# Side-chain replacements in an antibody Fv against a HicB family antitoxin

The target is a HicB family antitoxin from a type II toxin-antitoxin system of an unclassified Boseongicola, and the sequence may represent only one domain. The site spans strands, adjoining loops and a helical surface rich in acidic residues.

Target sequence: MPDSFGYPAEITLDEDGRHVVTIPDFGWGATDGATLAEALAEARDLLRELIAGAMREARSLPDPSAPSGQQVLVVPPVQIALKAAFYEAFAGQACRGAASLASSASLRAKCGPC

Starting Fv: VH: QVQLKESGPGLVAPSQSLSITCTVSGFSLTSDGVNWVRQPPGKGLEWLGMIFKQGGTEYNSALKSRLSISKDNSKSQVFLKMNSLHTDDTARYYCARQLTFFRLYWGQGTTLTVSS VL: DIQMTQSPASLSASVGETVTITCRASGNIKGGLAWYQQKQGKSPQLLVYYSDLLEDGVPSRFSGSGSGTQYSLKINSLQPEDFGSYYCQHGYPLSSTFGGGTKLEIK

Folding the sequences together gives this model.
């Protein structure tokens, strides 16, 4: 995972001119904003929630795609990026020898909630 | 406790318009989006659309020309409007709170019958 | 738009059996899939989200699996309360579609 934990986001307009944002690499991740600036702020917060939720559930973070077309790279707040970096390093060590046997609860207990 | 409660007219004539209200409690409409889903009698679930926390919308493409979703955050209400009703629009209509990772928490639903 | 093909449409099984229900997406949905149970006359209830995460309070005899375009719900050791209808749903990335449903009936 990159140290910044940035993911491409897509921003489109709905029928009323509101900005709808998705982060496709997570399989489900959408929010909105009334302005482009608001939508970008909401995208950063959405990414924080997706990363924190994945870590809480002891899931691997998805591999970031390269931005394409008009996608924008969204970088989460530094505090969650630091937690994600620790999470990835710890999960890599803990899971190498027993990945199929390790429980989600055991990994969550070691990493703590976000 | 989180609750979603749908209320609507119950019975509507064809070609008229539908308005159903979802009243929510236990969470803020500025924090979570709300989905609309319907289920005709004896049939499966059909997603209609959603409204995001800042008011953006997305619709089922097959129904988009007839649907409108809006909300009033201060009243904790989400509104579904559908124009040009057909008898095929007879269904139970649900609103559902959207949580992260694609989780829906459903209301009880309200029945709409479209009949002369 | 992503189309969801759920199979089988109906299934008869006995208490104690293990059953598997499948959903196939017309394109890669990257695990953005949930499973719901609906008992007759009730609202759907979440069982599994993000393809394989079990919702709190759901018995461990339920499990989800899959990736890409192929997803499954497995129910081990069926109990009387497990009979009803089951639906998958995707929400990738903006729109959502339900599978056609599976009615699970007691044999």
């Amino acid at each position: 995972m990159p140290d910044s934990f940035g993911y491409p986001a897509e921003i489109t307009l709905d029928e009323d001119g509101r900005h709808v944002v998705t982060i496709p690499d997570f399989g489900w991740g959408a929010t909105d904003g009334a302005t482009l600036a608001e939508a970008l702020a909401e995208a950063r917060d959405l990414l924080r929630e997706l990363i924190a939720g994945a870590m809480r559930e002891a899931r691997s973070l998805p591999d970031p795609s390269a931005p394409s077309g008009q996608q924008v790279l969204v970088v989460p707040p530094v505090q969650i990026a630091l937690k994600a970096a620790f999470y990835e390093a710890f999960a890599g060590q803990a899971c190498r020898g027993a990945a199929s046997l390790a429980s989600s609860a055991s990994l969550r207990a070691k990493c703590g909630p976000c | 406790q989180v609750q979603l409660k749908e209320s609507g007219p119950g019975l509507v004539a064809p070609s008229q318009s539908l308005s159903i209200t979802c009243t929510v409690s236990g969470f803020s409409l500025t924090s979570d989006g709300v989905n609309w889903v319907r289920q005709p009698p004896g049939k499966g679930l059909e997603w209609l659309g959603m409204i995001f926390k800042q008011g953006g919308t997305e619709y089922n493409s097959a129904l988009k020309s007839r649907l409108s979703i809006s909300k009033d955050n201060s009243k904790s209400q989400v509104f579904l409007k559908m124009n040009s009703l057909h008898t095929d629009d007879t269904a139970r209509y649900y609103c559902a709170r959207q949580l992260t990772f694609f989780r829906l928490y459903w209301g009880q639903g309200t029945t709409l019958t479209v009949s002369s | 738009d992503i189309q969801m093909t759920q199979s089988p449409a109906s299934l008869s099984a006995s208490v104690g059996e293990t059953v598997t229900i499948t959903c196939r997406a017309s394109g890669n949905i990257k695990g953005g899939l949930a499973w719901y149970q609906q008992k007759q006359g009730k609202s759907p209830q979440l069982l599994v989200y993000y393809s394989d995460l079990l919702e709190d309070g759901v018995p461990s005899r339920f499990s989800g699996s899959g990736s890409g375009t192929q997803y499954s719900l497995k129910i081990n050791s069926l109990q009387p309360e497990d009979f009803g209808s089951y639906y998958c749903q995707h929400g990738y990335p903006l729109s959502s579609t339900f599978g056609g449903g599976t009615k699970l009936e007691i044999k």

All structures and outcomes here come from prediction, and none is measured experimentally. Heavy- and light-chain residues carry the prefixes H: and L:, target residues carry none, and numbering is sequential along each chain. Each round is compared with the baseline, the best design up to that point.

## CDR-H2 and the strand around Asp32

In round 1, H:Gly56→Ala is predicted to be beneficial. The backbone hydrogen bond to Asp32 persists, and the new methyl group rests against Arg18 and Asp32, probably filling a small gap. This design becomes the baseline.

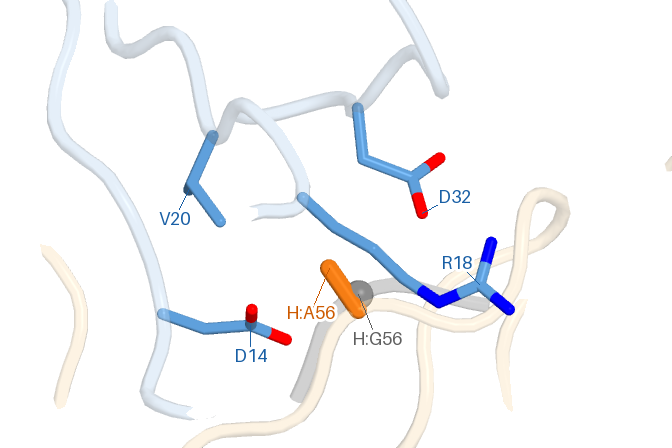
H:Gly56→Ala near Arg18 and Asp32, with the old side chain in gray, the new one in orange and target residues in blue. Throughout, dashed lines are the polar contacts of just the one model drawn; the discussion ignores those that don't recur across predictions.

Round 2, H:Ala56→Asn, has a strongly negative predicted effect. No reliable bound arrangement emerges, so contacts cannot explain the result, although the larger, polar amide may not fit where the methyl does.

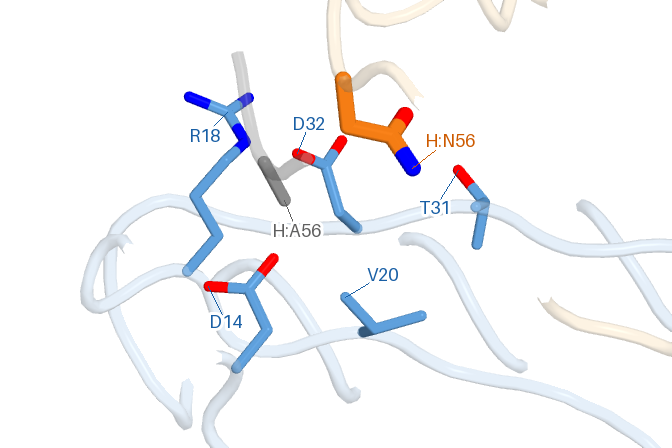
H:Ala56→Asn with Arg18, Val20 and Asp32.

With H:Ala56→Val in round 3, predicted binding is much weaker. Valine keeps alanine's contacts and reaches Val20, while L:Pro93 meets Thr22 and Trp28. However, H:Phe52 leaves Val20, H:Thr57 loses its backbone hydrogen bond to Asp14, and H:Lys64 no longer lies against Glu15. The branched side chain seems to displace the loop, and alanine stays.

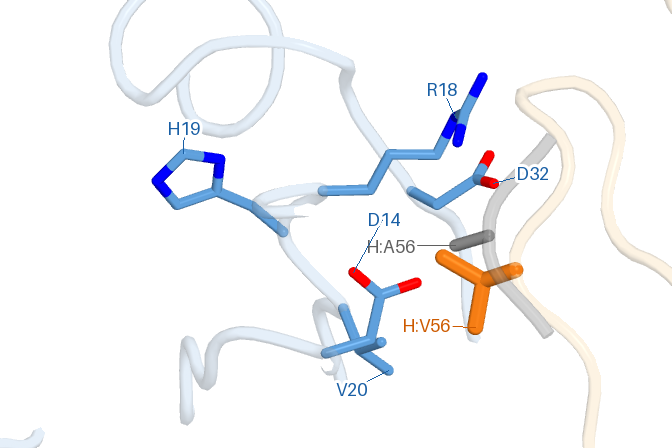
H:Ala56→Val with Asp14, Arg18, Val20 and Asp32.

Round 4, H:Phe52→Leu/H:Gln54→Arg, gives a better predicted binder. Leucine retains Thr31 and Asp32 but gives up Val20 and Ala30. Arginine preserves glutamine's backbone hydrogen bonds to Arg18 and Asp32 and adds salt bridges to Glu38 and Glu42. Charge complementarity is a plausible cause, though neither replacement is tested alone. Both enter the baseline.

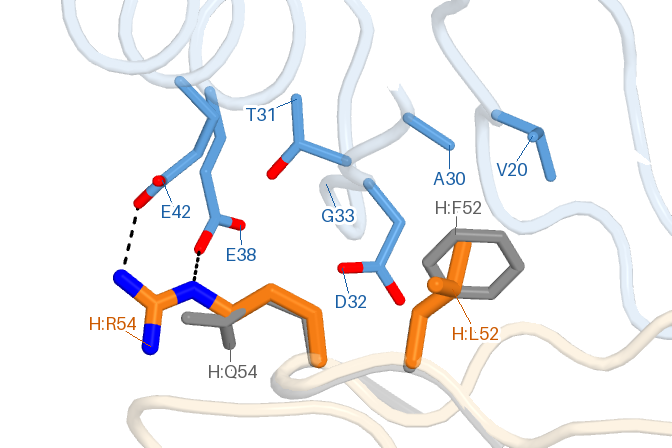
H:Phe52→Leu/H:Gln54→Arg with Val20, Thr31, Asp32, Glu38 and Glu42.

Predicted affinity is far lower for round 5, H:Gly55→Ile/H:Tyr59→Arg/H:Phe101→Tyr. Isoleucine adds contact with Arg18, arginine pairs with Glu15, and the new tyrosine hydrogen-bonds to the backbone of Leu50 and Ala54. These gains do not explain the decline. One possibility is that the loop needs a backbone shape at H:55 that glycine adopts more easily. The baseline stands.

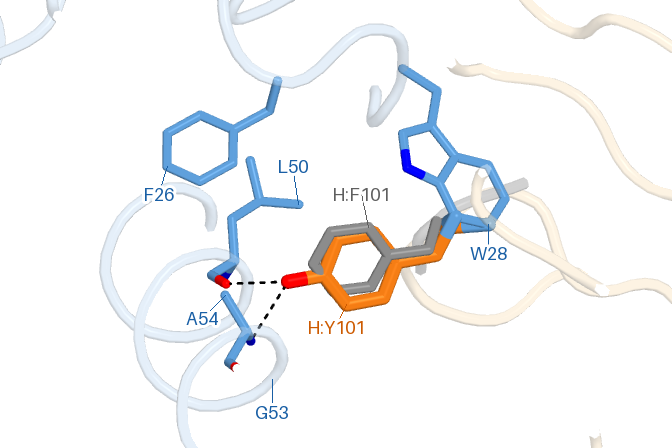
H:Phe101→Tyr with Trp28, Leu50, Gly53 and Ala54.

## The loops around Phe26 and Arg59, and CDR-H2

Round 6, L:Tyr50→Leu, is predicted to be deleterious. The CDR-L2 tyrosine lies against Phe26 and Arg59 and hydrogen-bonds to the Phe26 backbone. Leucine keeps the backbone hydrogen bond to Arg59 but contacts Trp28 instead. The broad ring and its hydroxyl probably suit this surface better, and tyrosine is retained.

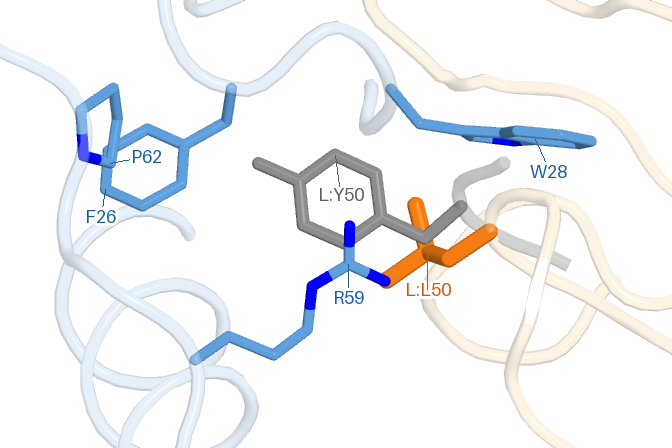
L:Tyr50→Leu with Phe26, Trp28 and Arg59.

L:Gly32→Leu, in round 7, also lowers predicted affinity. Glycine in CDR-L1 only grazes Gly27, whereas leucine presses against Gly27 and Trp28. H:Phe102 loses Trp28, H:Phe101 moves from Leu50 to Glu57, and L:Tyr50 loses its hydrogen bond to Phe26. The added bulk may crowd its neighbors, and glycine stays.

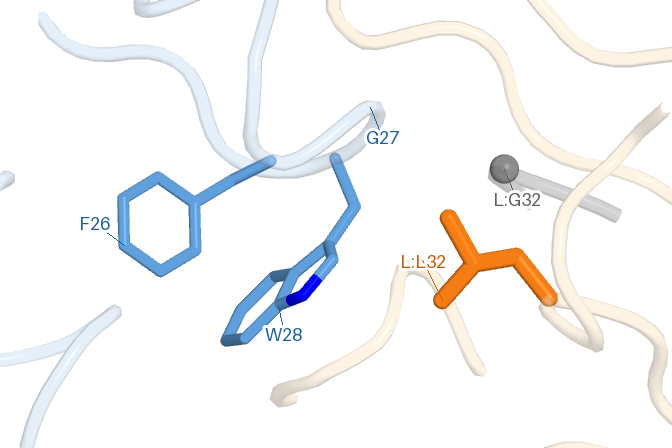
L:Gly32→Leu with Phe26, Gly27 and Trp28.

Round 8, H:Leu52→Ile/L:Tyr50→Leu, yields a much poorer predicted binder. Isoleucine adds Ala30, and L:Tyr92 gains a hydrogen bond to the Pro24 backbone, but L:50 loses Phe26 and H:Phe101 loses Leu50. The decline exceeds that for L:Tyr50→Leu alone, suggesting that isoleucine adds a cost in this setting. Neither is kept.

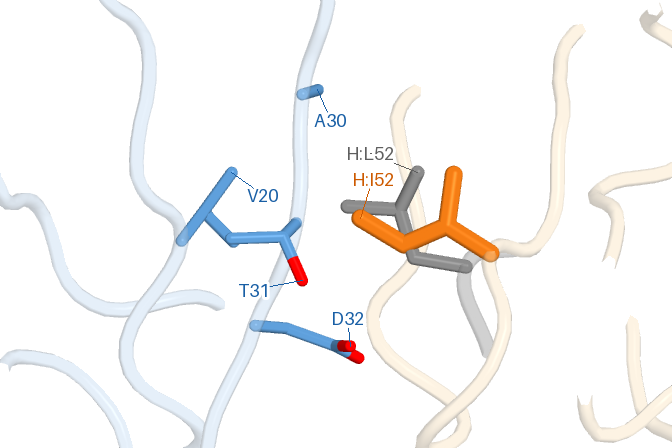
H:Leu52→Ile with Ala30, Thr31 and Asp32.

For round 9, H:Arg54→Met/L:Gly32→Leu/L:Tyr50→Trp, the predicted effect is negative. Methionine keeps the backbone hydrogen bonds but, being uncharged, cannot form salt bridges with Glu38 and Glu42. Tryptophan trades Phe26 for Ala54, leucine again meets Gly27 and Trp28, and L:Tyr92 leaves Pro24 and Gly27. Because L:Gly32→Leu is unfavorable alone, the lost charge need not be responsible. The set is discarded.

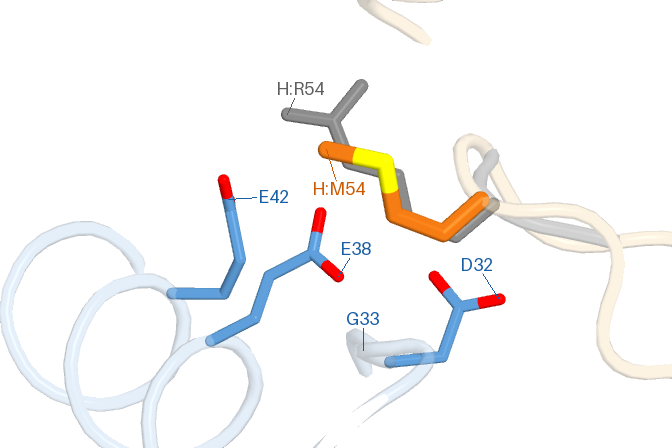
H:Arg54→Met with Asp32, Glu38 and Glu42.

## Light-chain contacts from Val20 to Arg59

Round 10, L:Leu53→Ile/L:Tyr92→His/L:Leu94→Ile, weakens predicted binding. L:53 still meets Glu57, but the smaller histidine loses Pro24 and only brushes Gly27, and L:Ile94 no longer holds Val20 or Thr22. L:Tyr50 also parts from Phe26, and H:Phe101 from Leu50. Poorer surface coverage by CDR-L3 is a likely contributor, and the baseline is unchanged.

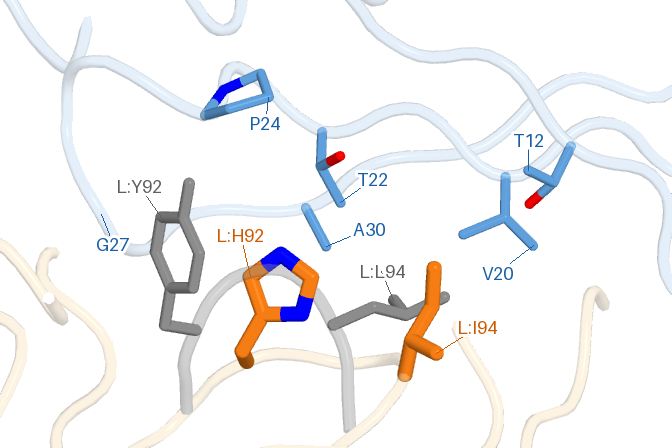
L:Tyr92→His/L:Leu94→Ile with Val20, Thr22, Pro24 and Gly27.

In round 11, L:Ile29→Gln/L:Lys30→His/L:Asp52→Lys is predicted to be strongly deleterious. L:29 remains marginal to the interface, but the salt bridges from L:30 to Asp25 and from L:52 to Arg59 vanish. Histidine is mostly uncharged, and lysine brings a like charge near Arg59, so electrostatics plausibly contributes. None is carried forward.

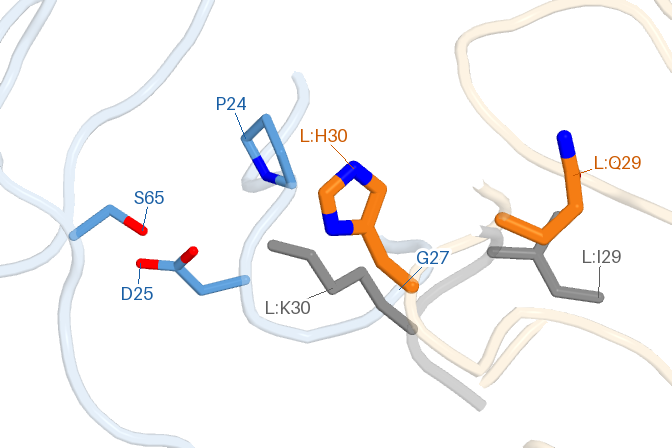
L:Ile29→Gln/L:Lys30→His with Pro24, Asp25 and Gly27.

Round 12, L:Leu53→Val/L:Tyr92→Leu, produces a poorer predicted binder and is set aside. Valine maintains contact with Glu57, while L:Leu92 keeps Gly27 but loses Pro24, and L:Tyr50 again leaves Phe26. Aromatic rings often stack well on proline, which may favor tyrosine at L:92, though both rounds that replace it also alter L:53.

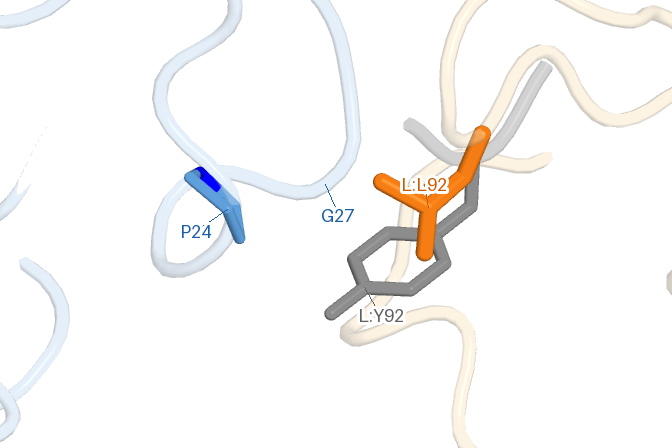
L:Tyr92→Leu with Pro24 and Gly27.

L:Asp52→Asn, in round 13, is predicted to be neutral. A hydrogen bond to Arg59 replaces the salt bridge, suggesting that a polar group of the same reach can substitute for the charge. The baseline keeps aspartate.

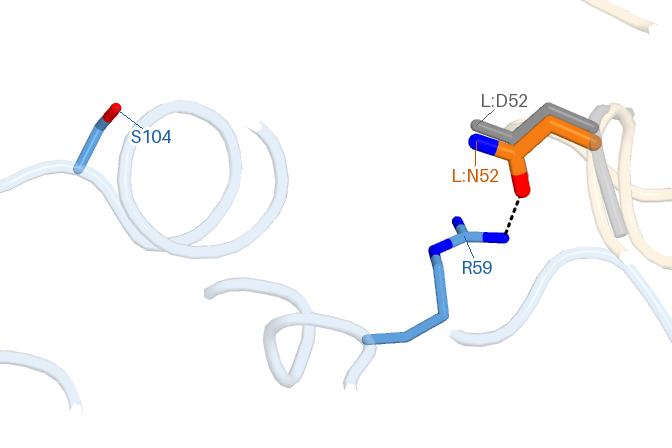
L:Asp52→Asn with Arg59 and Ser104.

## The helix and loop around Glu57, and the heavy-chain loops

Predicted affinity is lower with round 14, H:Thr100→Gly/L:Tyr49→His. Glycine gives up threonine's faint contact with Trp28 and Glu49 and may loosen CDR-H3. The shorter histidine loses the framework tyrosine's hydrogen bond to Glu57, and L:Tyr50 loses its backbone hydrogen bond to Arg59. Either replacement could be responsible, and both are dropped.

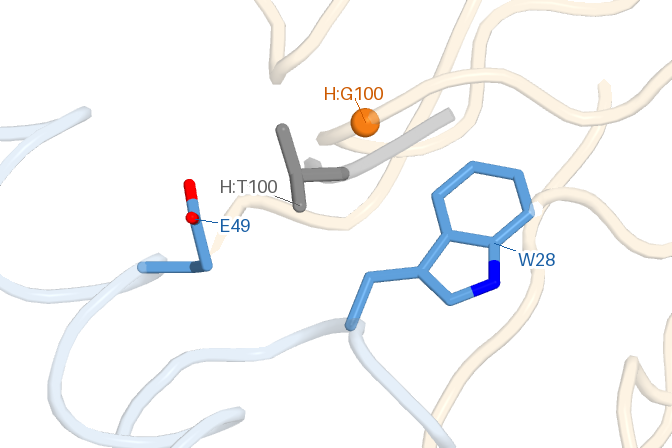
H:Thr100→Gly with Trp28 and Glu49.

Round 15, H:Leu52→Asp/H:Thr57→Pro/H:Phe101→Tyr, has a large negative predicted effect and is rejected. The complex is too uncertain for contacts to be assigned. Aspartate would place a negative charge near Asp32, and proline could disrupt the backbone that hydrogen-bonds to Asp14, but both explanations are conjecture.

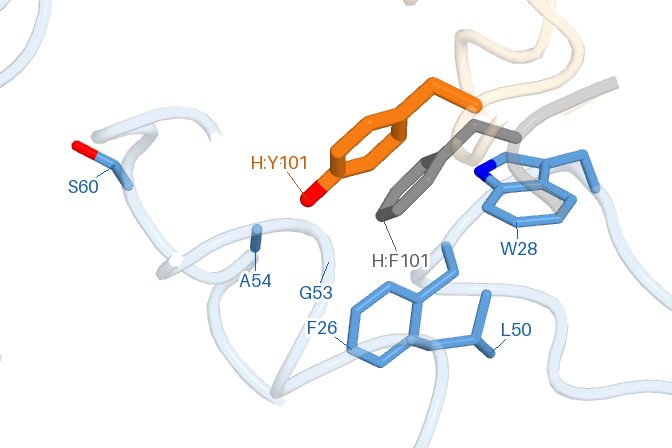
H:Phe101→Tyr with Trp28, Leu50 and Gly53.

With H:Gly55→Ser/L:Tyr50→Pro in round 16, predicted binding is weaker. Serine keeps the backbone hydrogen bond to Asp32 and adds contact with Arg18. Proline, which has no backbone NH, still touches Arg59 but loses the hydrogen bond to it and all contact with Phe26. The L:Asp52 salt bridge and the H:Phe101 contact with Gly53 also disappear, hinting at a distorted CDR-L2. Neither replacement is adopted.

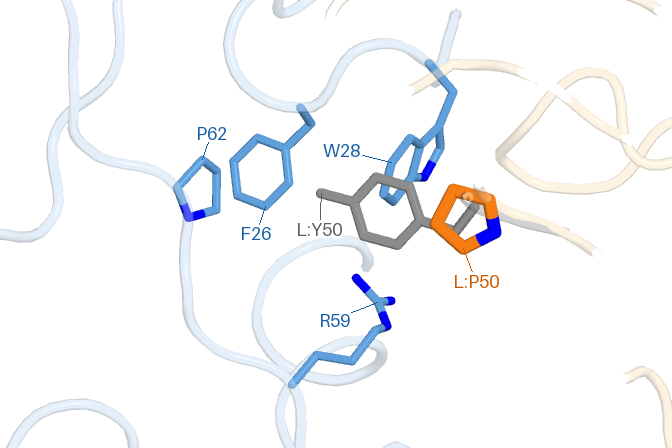
L:Tyr50→Pro with Phe26, Trp28 and Arg59.

Round 17, L:Asp52→Gln, is predicted to be deleterious. Glutamine lies against Arg59 without a salt bridge or hydrogen bond. Since asparagine is tolerated, the extra methylene probably misplaces the amide. Aspartate remains.

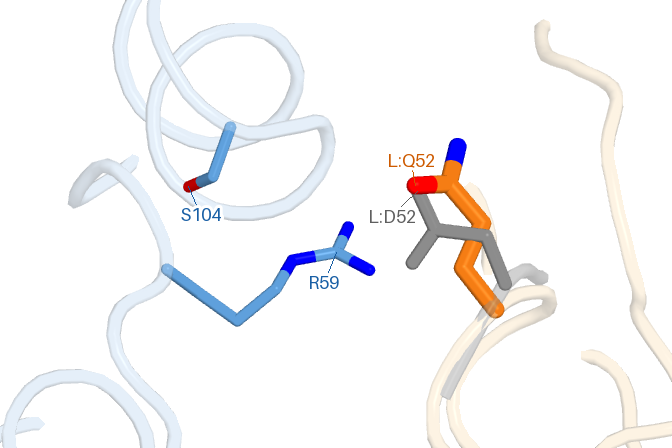
L:Asp52→Gln with Arg59 and Ser104.

For round 18, H:Gly33→Pro/H:Glu58→Val/L:Gly91→Thr, predicted affinity is higher. Proline makes no persistent target contact, valine skims Val20, and threonine lightly touches Gly27 and Trp28. Nearby, H:Leu52 gains Val20, H:Phe101 shifts from Leu50 to Glu57, and L:Lys30 hydrogen-bonds to the Pro24 backbone. H:Phe102 loses Trp28 and L:Tyr50 loses its hydrogen bond to Phe26, so neither contact appears essential. The benefit may be indirect, through stiffer loops or less negative charge near an acidic target, but no replacement is isolated. All three are kept.

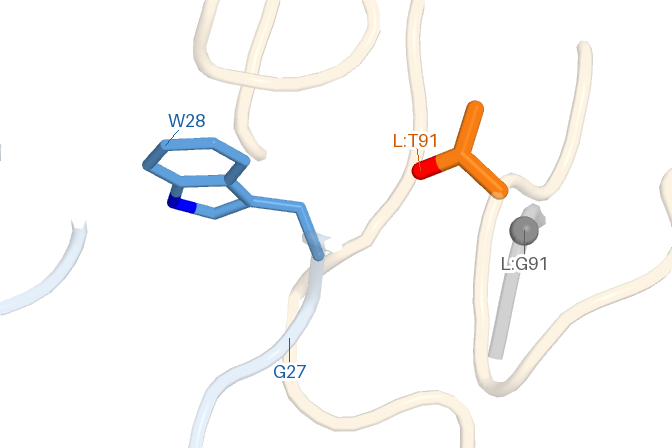
L:Gly91→Thr with Gly27 and Trp28.

## The whole interface

The best design combines rounds 1, 4 and 18: H:Gly33→Pro/H:Phe52→Leu/H:Gln54→Arg/H:Gly56→Ala/H:Glu58→Val/L:Gly91→Thr. It is a far better predicted binder than the starting Fv, with a confidently modelled interface.

Final Fv: VH: QVQLKESGPGLVAPSQSLSITCTVSGFSLTSDPVNWVRQPPGKGLEWLGMILKRGATVYNSALKSRLSISKDNSKSQVFLKMNSLHTDDTARYYCARQLTFFRLYWGQGTTLTVSS VL: DIQMTQSPASLSASVGETVTITCRASGNIKGGLAWYQQKQGKSPQLLVYYSDLLEDGVPSRFSGSGSGTQYSLKINSLQPEDFGSYYCQHTYPLSSTFGGGTKLEIK

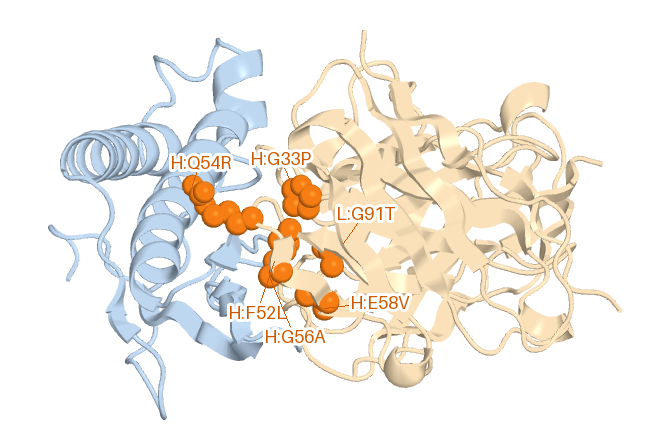
The final complex, with the target in pale blue, the binder in pale orange and side chains that differ from the start as orange spheres.

The predictions favor a CDR-H2 whose backbone, from H:54 to H:57, hydrogen-bonds to Asp14, Arg18 and Asp32. Alanine is preferred at H:56, and the best design pairs glycine at H:55 with leucine at H:52. Its positive side chains face the target's acids: H:Lys53 and H:Arg54 at the Glu38 and Glu42 patch, H:Lys64 at Glu15, and L:Lys30 at Asp25. Arg59 is best served by a short polar partner at L:52, either aspartate or asparagine.

Tyrosine is favored at L:50, which finally lies against Gly27 and Trp28. Grouped replacements give weaker support for L:Tyr49 at Glu57, L:Tyr92 at Pro24, L:Leu94 at Val20 and Thr22, and H:Phe101 between Trp28 and the helix. The predictions argue against valine or asparagine at H:56, leucine at L:32 or L:50, and glutamine at L:52. They also disfavor sets that bring like charges together or put proline at a hydrogen-bonding backbone position.